# Substitutions in a nanobody against a Sphingomonas STAS/SEC14 protein

The target is a STAS/SEC14 domain-containing protein from Sphingomonas.

Target sequence: MFEEPGFTFGYDADGGILTITLVGLWTMQTVAAYAAATEELRGTAPPGATSDRTLVDLRRAHLHVRDVAAALSTFHERHAAQTRRTAVVVGSALGAIQARRISPARETRSFADIAAARAWLIAPGGADTDG

Starting nanobody, numbered sequentially along the chain: QVQLQESGGGLVQAGGSLRLSCAASGSISSLLIIGWYRQAPGKQRELVAHSHMLGGTKYADSVKGRFTISRDNAKNTVYLQMNSLKPEDTAVYYCNAVKLGGSGRRDEYWGQGTQVTVSS

Computed backbone of the complex, before any changes:
């Protein structure tokens, strides 16, 4: 029923988008590995290397275990300043609720598909940011 | 597993240029780091240049301004353009990549190396 829990990083250079895919039923061990990998990714970047845009695909992830959700929420709050926009891709209304529980309050938006998420991430920031 | 295959090495006179290529068996856009090291006889292997997943490059001081790393994500290939070559650049050049595994493990991959010889 569940895939092996884990994550994958990628980079869409044309859009300047860090892509993150989460899969499977996460445990606290999975959270710890994810946090360490995320910190290494950003900590090894040369000066001037940044990602203002992040796309997180949660369609195959099960993050609902209470300790897991709390830990991810805490981790993301600590690192919210490292990205200007985060698009989260979810497969259901339940997935959208899950995404909100683990996401920081600002500049995170949920989408049903990758194309819509990408379009929002690359849109000019001034077009609708005060609305 | 990521497999790395270098090409483009050879013999060149001082002041000349070469372009090395490293073809990866998988997507280079998901590698934390991909780049080049070199090892001259009797010396330790040293970083030449690397390209980070989030963009940005790093060069050894001895090659800055002369060497340029670049990538072609569509071909899963990274290049090292080497200009103004000096005899001191003579070495075996290795492609190197680092991938972050889903368990947080850091996996490192190396090519077989390609010889660059710069004659006086």
């Amino acid at each position: 029923m569940f895939e092996e829990p884990g994550f994958t990083f990628g980079y869409d250079a044309d859009g300047g988008i860090l892509t993150i895919t989460l899969v499977g039923l996460w445990t606290m061990q999975t959270v710890a590995a994810y946090a360490a990998a995320t910190e290494e990714l950003r900590g090894t970047a040369p000066p001037g290397a940044t990602s203002d845009r992040t796309l997180v695909d949660l369609r195959r992830a099960h993050l609902h275990v209470r300790d897991v959700a709390a830990a991810l929420s805490t981790f993301h709050e600590r690192h919210a300043a490292q990205t200007r926009r985060t698009a989260v891709v979810v497969g259901s209304a339940l997935g959208a609720i899950q995404a909100r529980r683990i996401s920081p309050a600002r500049e995170t938006r949920s989408f049903a598909d990758i194309a819509a998420a990408r379009a929002w991430l690359i849109a000019p920031g001034g077009a609708d940011t005060d609305g | 597993q990521v497999q790395l295959q270098e090409s483009g090495g050879g013999l060149v006179q001082a002041g000349g240029s070469l372009r090395l290529s490293c073809a990866a068996s998988g997507s280079i856009s998901s590698l934390l780091i991909i780049g080049w090291y070199r090892q001259a006889p009797g010396k330790q292997r040293e970083l030449v240049a690397h390209s980070h997943m989030l963009g940005g490059t790093k060069y050894a001081d001895s090659v800055k301004g002369r060497f340029t790393i670049s990538r072609d994500n569509a071909k899963n290939t990274v290049y090292l353009q080497m200009n103004s070559l000096k005899p001191e650049d003579t070495a075996v050049y290795y492609c190197n990549a680092v991938k972050l595994g889903g368990s947080g493990r850091r996996d490192e991959y190396w090519g077989q190396g390609t010889q660059v010889t710069v004659s006086s």

All structures and binding effects described here were predicted by computation, not measured in a laboratory.

## T57F, L100I and R106S

In the starting nanobody, T57 in CDR2 grazed the target's P46. In CDR3, L100 lay against target F9, A37 and E40, and R106 formed a salt bridge with E40.

Predicted affinity was essentially unchanged, and the starting design remained the parent. I100 kept F9 and A37, while F57 still only grazed P46. S106 hydrogen-bonded to E40, which may have offset the lost salt bridge.

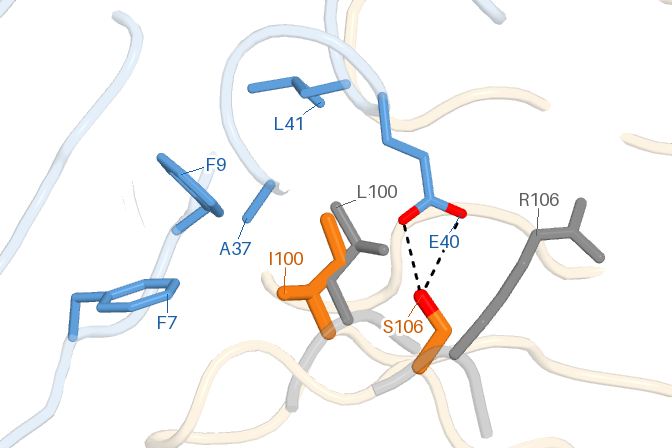
L100I and R106S near target F9, A37 and E40, with old side chains gray, new ones orange and target residues blue. These views use one predicted model apiece and draw its polar contacts as dashes; the text counts only contacts that most of the models share.

## G102R and S103R

These CDR3 positions had only faint contacts: G102 with target G6 and F7, and S103 with F7 and A33.

Predicted affinity increased, and this mutant became the parent. R102 made a backbone-to-backbone hydrogen bond with F7, on a target strand, and binder L54 reached target A49. R103 remained loosely engaged. The new bond may have anchored the loop, and positive charge plausibly suited the nearby target E3 and E4.

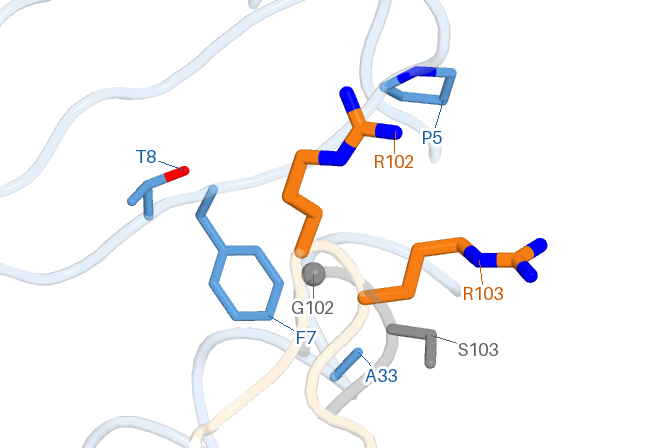
G102R and S103R beside target P5, F7, T8 and A33.

## L32F and G104A

L32 in CDR1 rested on the target helix at E40 and L41, while G104 in CDR3 brushed F7 and A37.

The mutant showed a large decrease in predicted affinity and was dropped. F32 kept the same partners and A104 met target A33, but binder H52 lost a hydrogen bond to the target's A45 backbone, and L54 slid from A49 to A45. Either larger residue could have nudged the nanobody out of position.

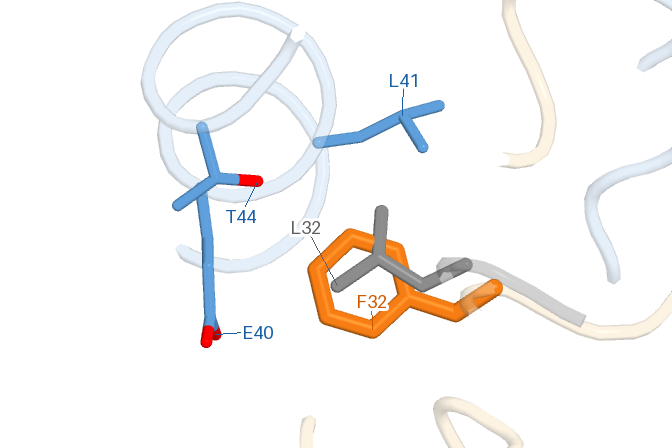
L32F against target E40, L41 and T44.

## T57L and L100T

The parent's T57 skimmed target P46, and its L100 touched F9 and A37.

Predicted affinity held about level, so the parent stayed. L57 was no more engaged than threonine, and T100 touched only F9. Position 100 apparently tolerated a smaller, more polar residue.

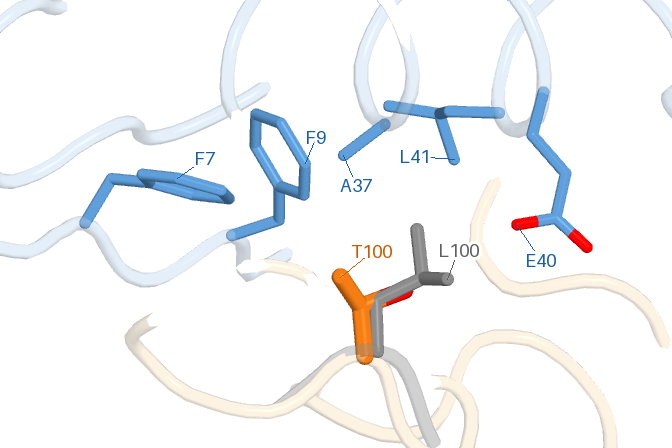
L100T among target F7, F9, A37, E40 and L41.

## G56S and R103G

G56 in CDR2 lay lightly against target P46 and A49, and R103 against P5, F7 and A33.

Predicted affinity decreased sharply, and neither substitution was kept. S56 pressed on P46, while binder H52 lost P46 and its bond to A45, and L54 lost A49. A side chain at 56 may have crowded this target loop, although glycine at 103 could also have loosened CDR3.

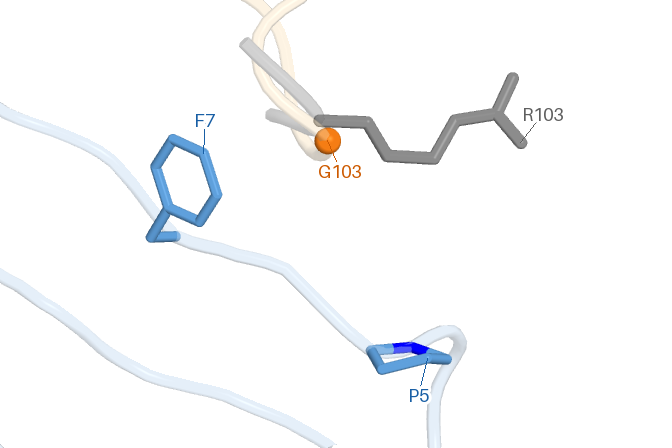
R103G near target P5 and F7.

## L100Y, R103S and R105E

Within CDR3, L100 contacted target F9 and A37, R103 had only glancing contacts, and R105 had no stable partner.

There was no appreciable change in predicted affinity, and the parent was retained. Y100 gave up F9 but hydrogen-bonded to E40, while S103 and E105 contributed little contact. Since restoring serine at 103 had no evident cost here, R102 probably supplied more of the earlier gain.

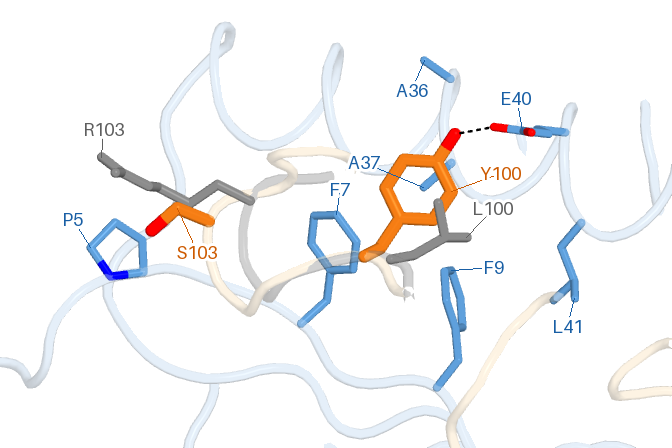
L100Y and R103S with target P5, F7, F9, A37 and E40.

## L54A, G104V and R106Y

L54 in CDR2 touched target Y11 and A49, G104 brushed F7 and A37, and R106 paired with E40.

A large decrease in predicted affinity ruled this mutant out. It could not be placed reliably on the target, so contacts offered no explanation. Lost hydrophobic surface, a stiffer loop and lost charge were all possible causes.

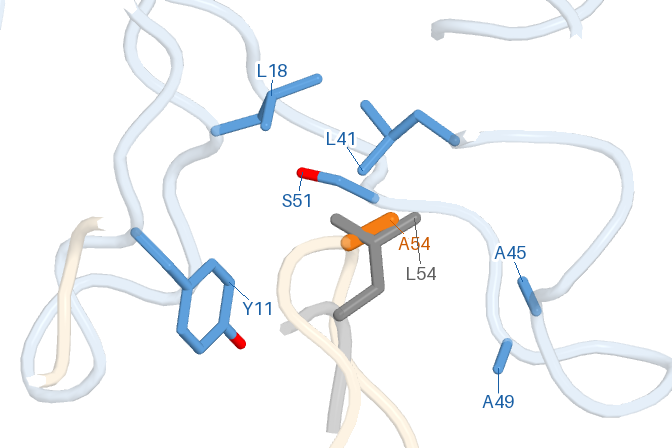
L54A with target Y11, L18, L41, A45 and A49.

## L32I, G56H and R106K

In the parent, L32 leaned on target E40 and L41, G56 sat close to P46 and A49, and R106 bridged to E40.

Predicted affinity decreased steeply, leaving the parent in place. K106 preserved the salt bridge, but I32 lost E40, and H56 met P46 and A49 as binder L54 left A49. Branching at 32 or bulk at 56 seemed likelier causes than the lysine.

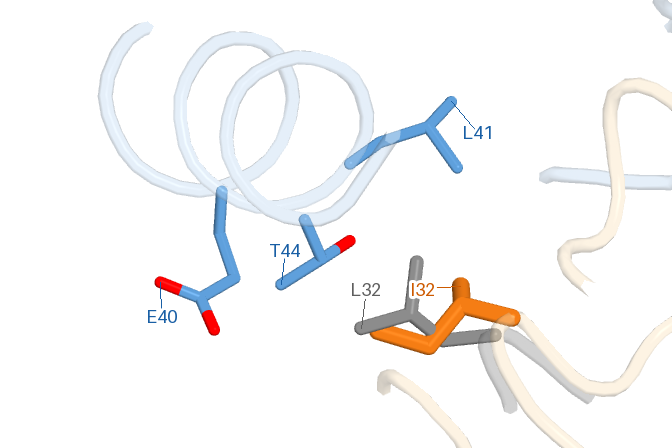
L32I beside target E40, L41 and T44.

## G56D and G104F

Both glycines lay at the fringe of contact, G56 by target P46 and A49, and G104 by F7 and A37.

This mutant was discarded after a large decrease in predicted affinity. D56 touched P46 and F104 touched target A32 and A33, but binder H52 lost its hydrogen bonds to the L41 and A45 backbones. The added side chains may have shifted the pose at H52's expense.

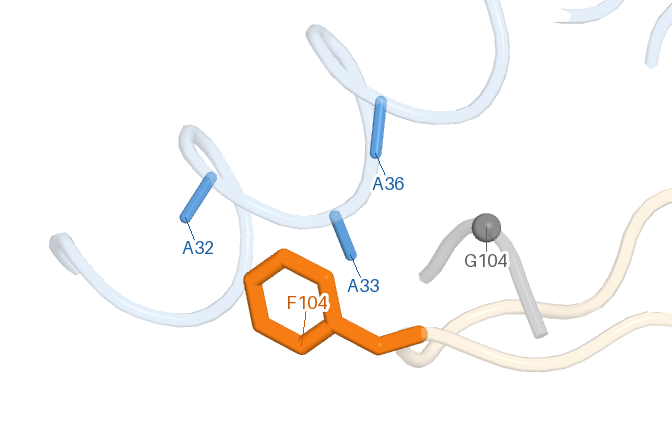
G104F near target A32, A33 and A36, with the old binder laid onto the new pose.

## L54E and L100Y

These leucines covered separate target patches: L54 at Y11 and A49, and L100 at F9 and A37.

Predicted affinity decreased, and the parent stood. E54 formed a salt bridge with target R42 but sat against the hydrophobic Y11 and L18. Because Y100 had been tolerated in another mutant, the likelier cost was placing a charge in this greasy patch.

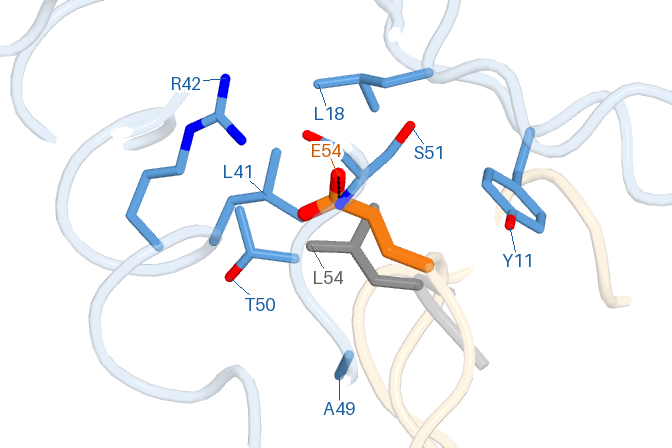
L54E among target Y11, L18, L41, R42 and A49.

## H52S and R106Y

H52 in CDR2 nestled among target L41, T44, A45 and P46, hydrogen-bonding to T44 and the backbones of L41 and A45. R106 paired with E40.

The decrease in predicted affinity was large, and the mutant was set aside. S52 reached only T44, and Y106 hardly met E40. Serine was probably too short to span the end of the helix, though the lost salt bridge may have contributed.

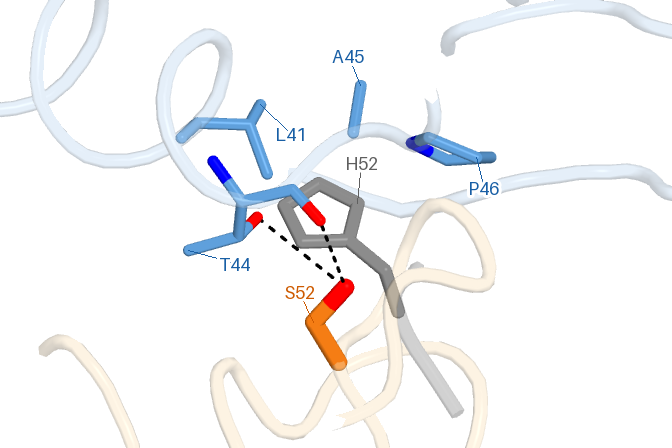
H52S at target L41, T44, A45 and P46.

## S30E, R105E and D107N

S30 in CDR1 made slight contact with target F9 and G10. Neither R105 nor D107 touched the target consistently.

Predicted affinity increased, making this mutant the new parent. E30 lay against T8 on the target strand, while E105 and N107 stayed unengaged. The longer side chain at 30 may have helped, but indirect effects from CDR3 could not be excluded.

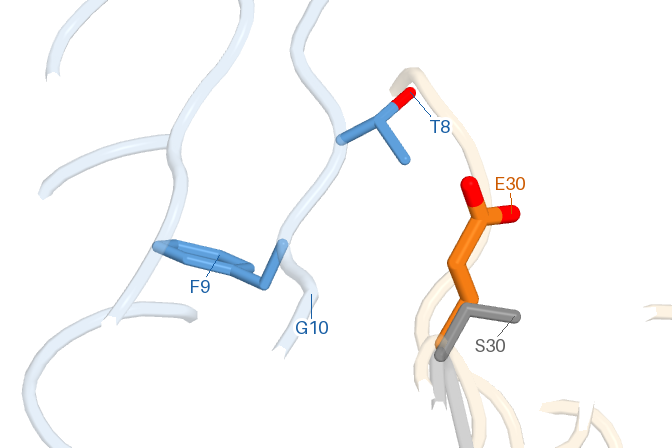
S30E alongside target T8, F9 and G10.

## S29Y, L32F and L54I

S29 in CDR1 shared a backbone hydrogen bond with target Y11. L32 touched E40 and L41, and L54 touched Y11 and A49.

Predicted affinity decreased greatly, so the parent was kept. Y29 preserved the backbone bond, F32 held its partners, and I54 added target L41 and A45. These contacts did not explain the loss, although L32F had now featured in another poor mutant.

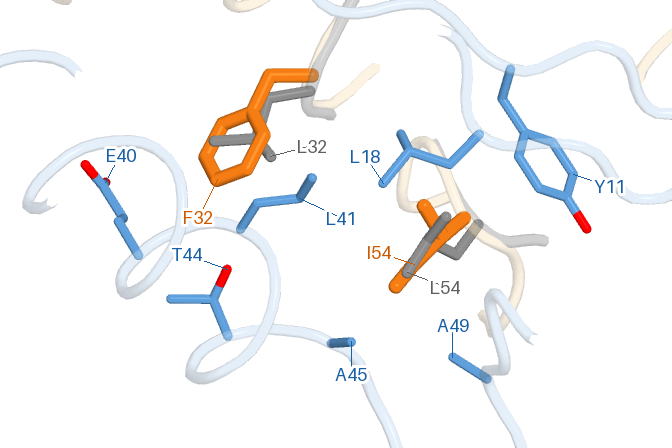
L54I and L32F with target Y11, E40, L41, A45 and A49.

## E30K, L32T and G104F

E30 rested on target T8 and L32 on E40 and L41, while G104 skirted F7 and A37.

With a decrease in predicted affinity, this mutant went no further. K30 left T8, T32 kept only L41, and F104 found no stable partner. Binder R102 also lost a salt bridge it made with target E3 in the parent. Thinner CDR1 packing and a disturbed CDR3 may both have mattered.

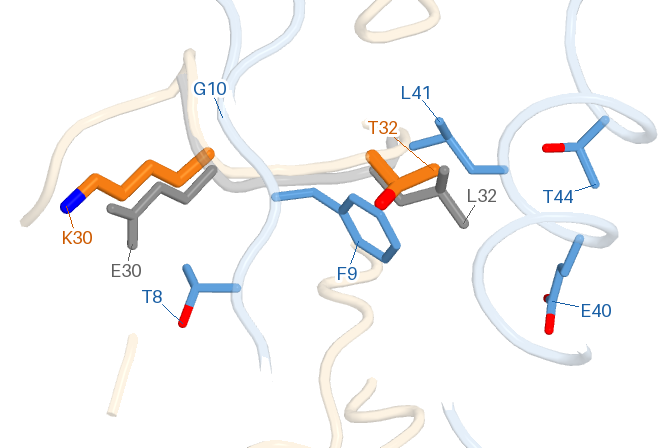
L32T and E30K near target T8, F9, G10, E40 and L41.

## L32E and L100W

Both leucines faced the target helix, L32 at E40 and L41, and L100 at A37 and the adjacent strand's F9.

Predicted affinity decreased sharply, and the parent remained. E32 hydrogen-bonded to target T44 but brought negative charge close to E40, which W100 also touched. Binder H52 lost its bond to A45. Repulsion was a plausible cause, perhaps compounded by tryptophan's bulk.

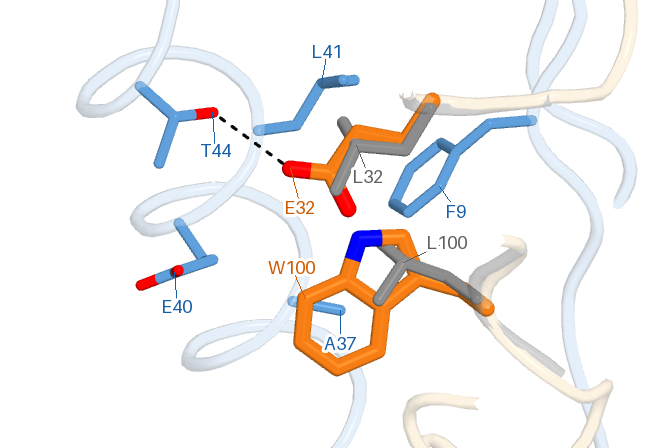
L100W and L32E with target F9, A37, E40, L41 and T44.

## H52S, M53W and R103K

H52 gripped the target from L41 to P46, and its neighbor M53 lay over F9, G10 and L41. In this parent, R103 formed a salt bridge with target E4.

A steep decrease in predicted affinity eliminated the mutant. K103 kept the bridge and W53 reached target Y11 and L18, but S52 again held only T44. Both poor H52S mutants pointed toward the histidine's importance, though neither isolated it.

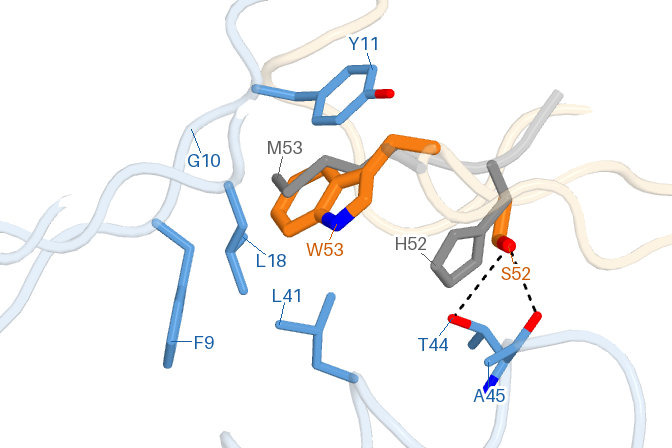
M53W and H52S among target F9, Y11, L18, L41, T44 and A45.

## M53L, G56H and T57I

In CDR2, M53 covered target F9, G10 and L41, while G56 and T57 both grazed P46.

Predicted affinity decreased, and the substitutions were rejected. L53 kept methionine's partners and added Y11, while I57 drifted free. H56 met P46, and binder H52 lost packing with L41 as L54 lost A49, again suggesting crowding at 56.

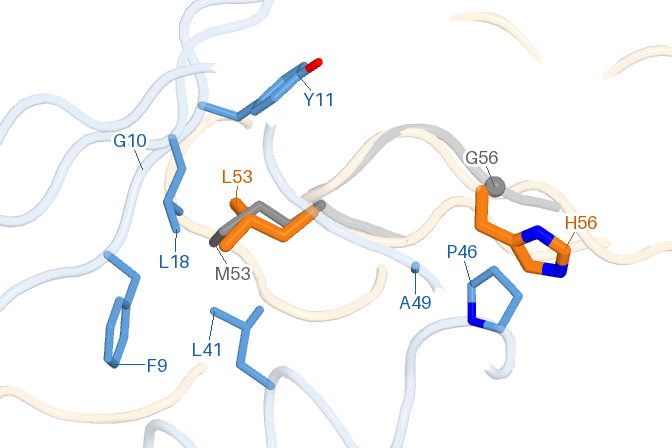
M53L and G56H near target F9, Y11, L41, P46 and A49.

## The final design and what the target favors

The best design carried S30E, G102R, S103R, R105E and D107N, with higher predicted affinity than the start.

Final nanobody: QVQLQESGGGLVQAGGSLRLSCAASGSISELLIIGWYRQAPGKQRELVAHSHMLGGTKYADSVKGRFTISRDNAKNTVYLQMNSLKPEDTAVYYCNAVKLGRRGERNEYWGQGTQVTVSS

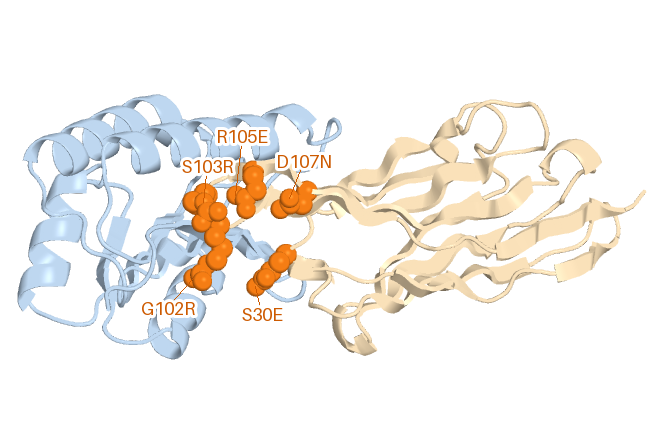
The final complex, with the target pale blue, the binder pale orange and side chains that differ from the start as orange spheres.

The predictions favor a core of binder H52, hydrogen-bonded around the target's L41 to A45, with medium-sized hydrophobic residues at 32, 53 and 54 covering target F9, Y11, L41 and A49. Backbone bonds from binder 29 and 102 hold the target strand at Y11 and F7, and E30 adds contact with T8.

Binder R102, R103 and R106 complement target E3, E4 and E40, although R102 also lies near the like-charged target R60, and serine was tolerated at 103 and 106 in earlier backgrounds. Positions 57 and 100 accepted varied side chains.

The predictions argue against shrinking H52, replacing L32, putting an acid at 54, or adding side chains at G56 and G104. Because substitutions came in groups, these preferences remain inferences, but new contacts repeatedly failed to pay off when the existing CDR2 contacts were disturbed.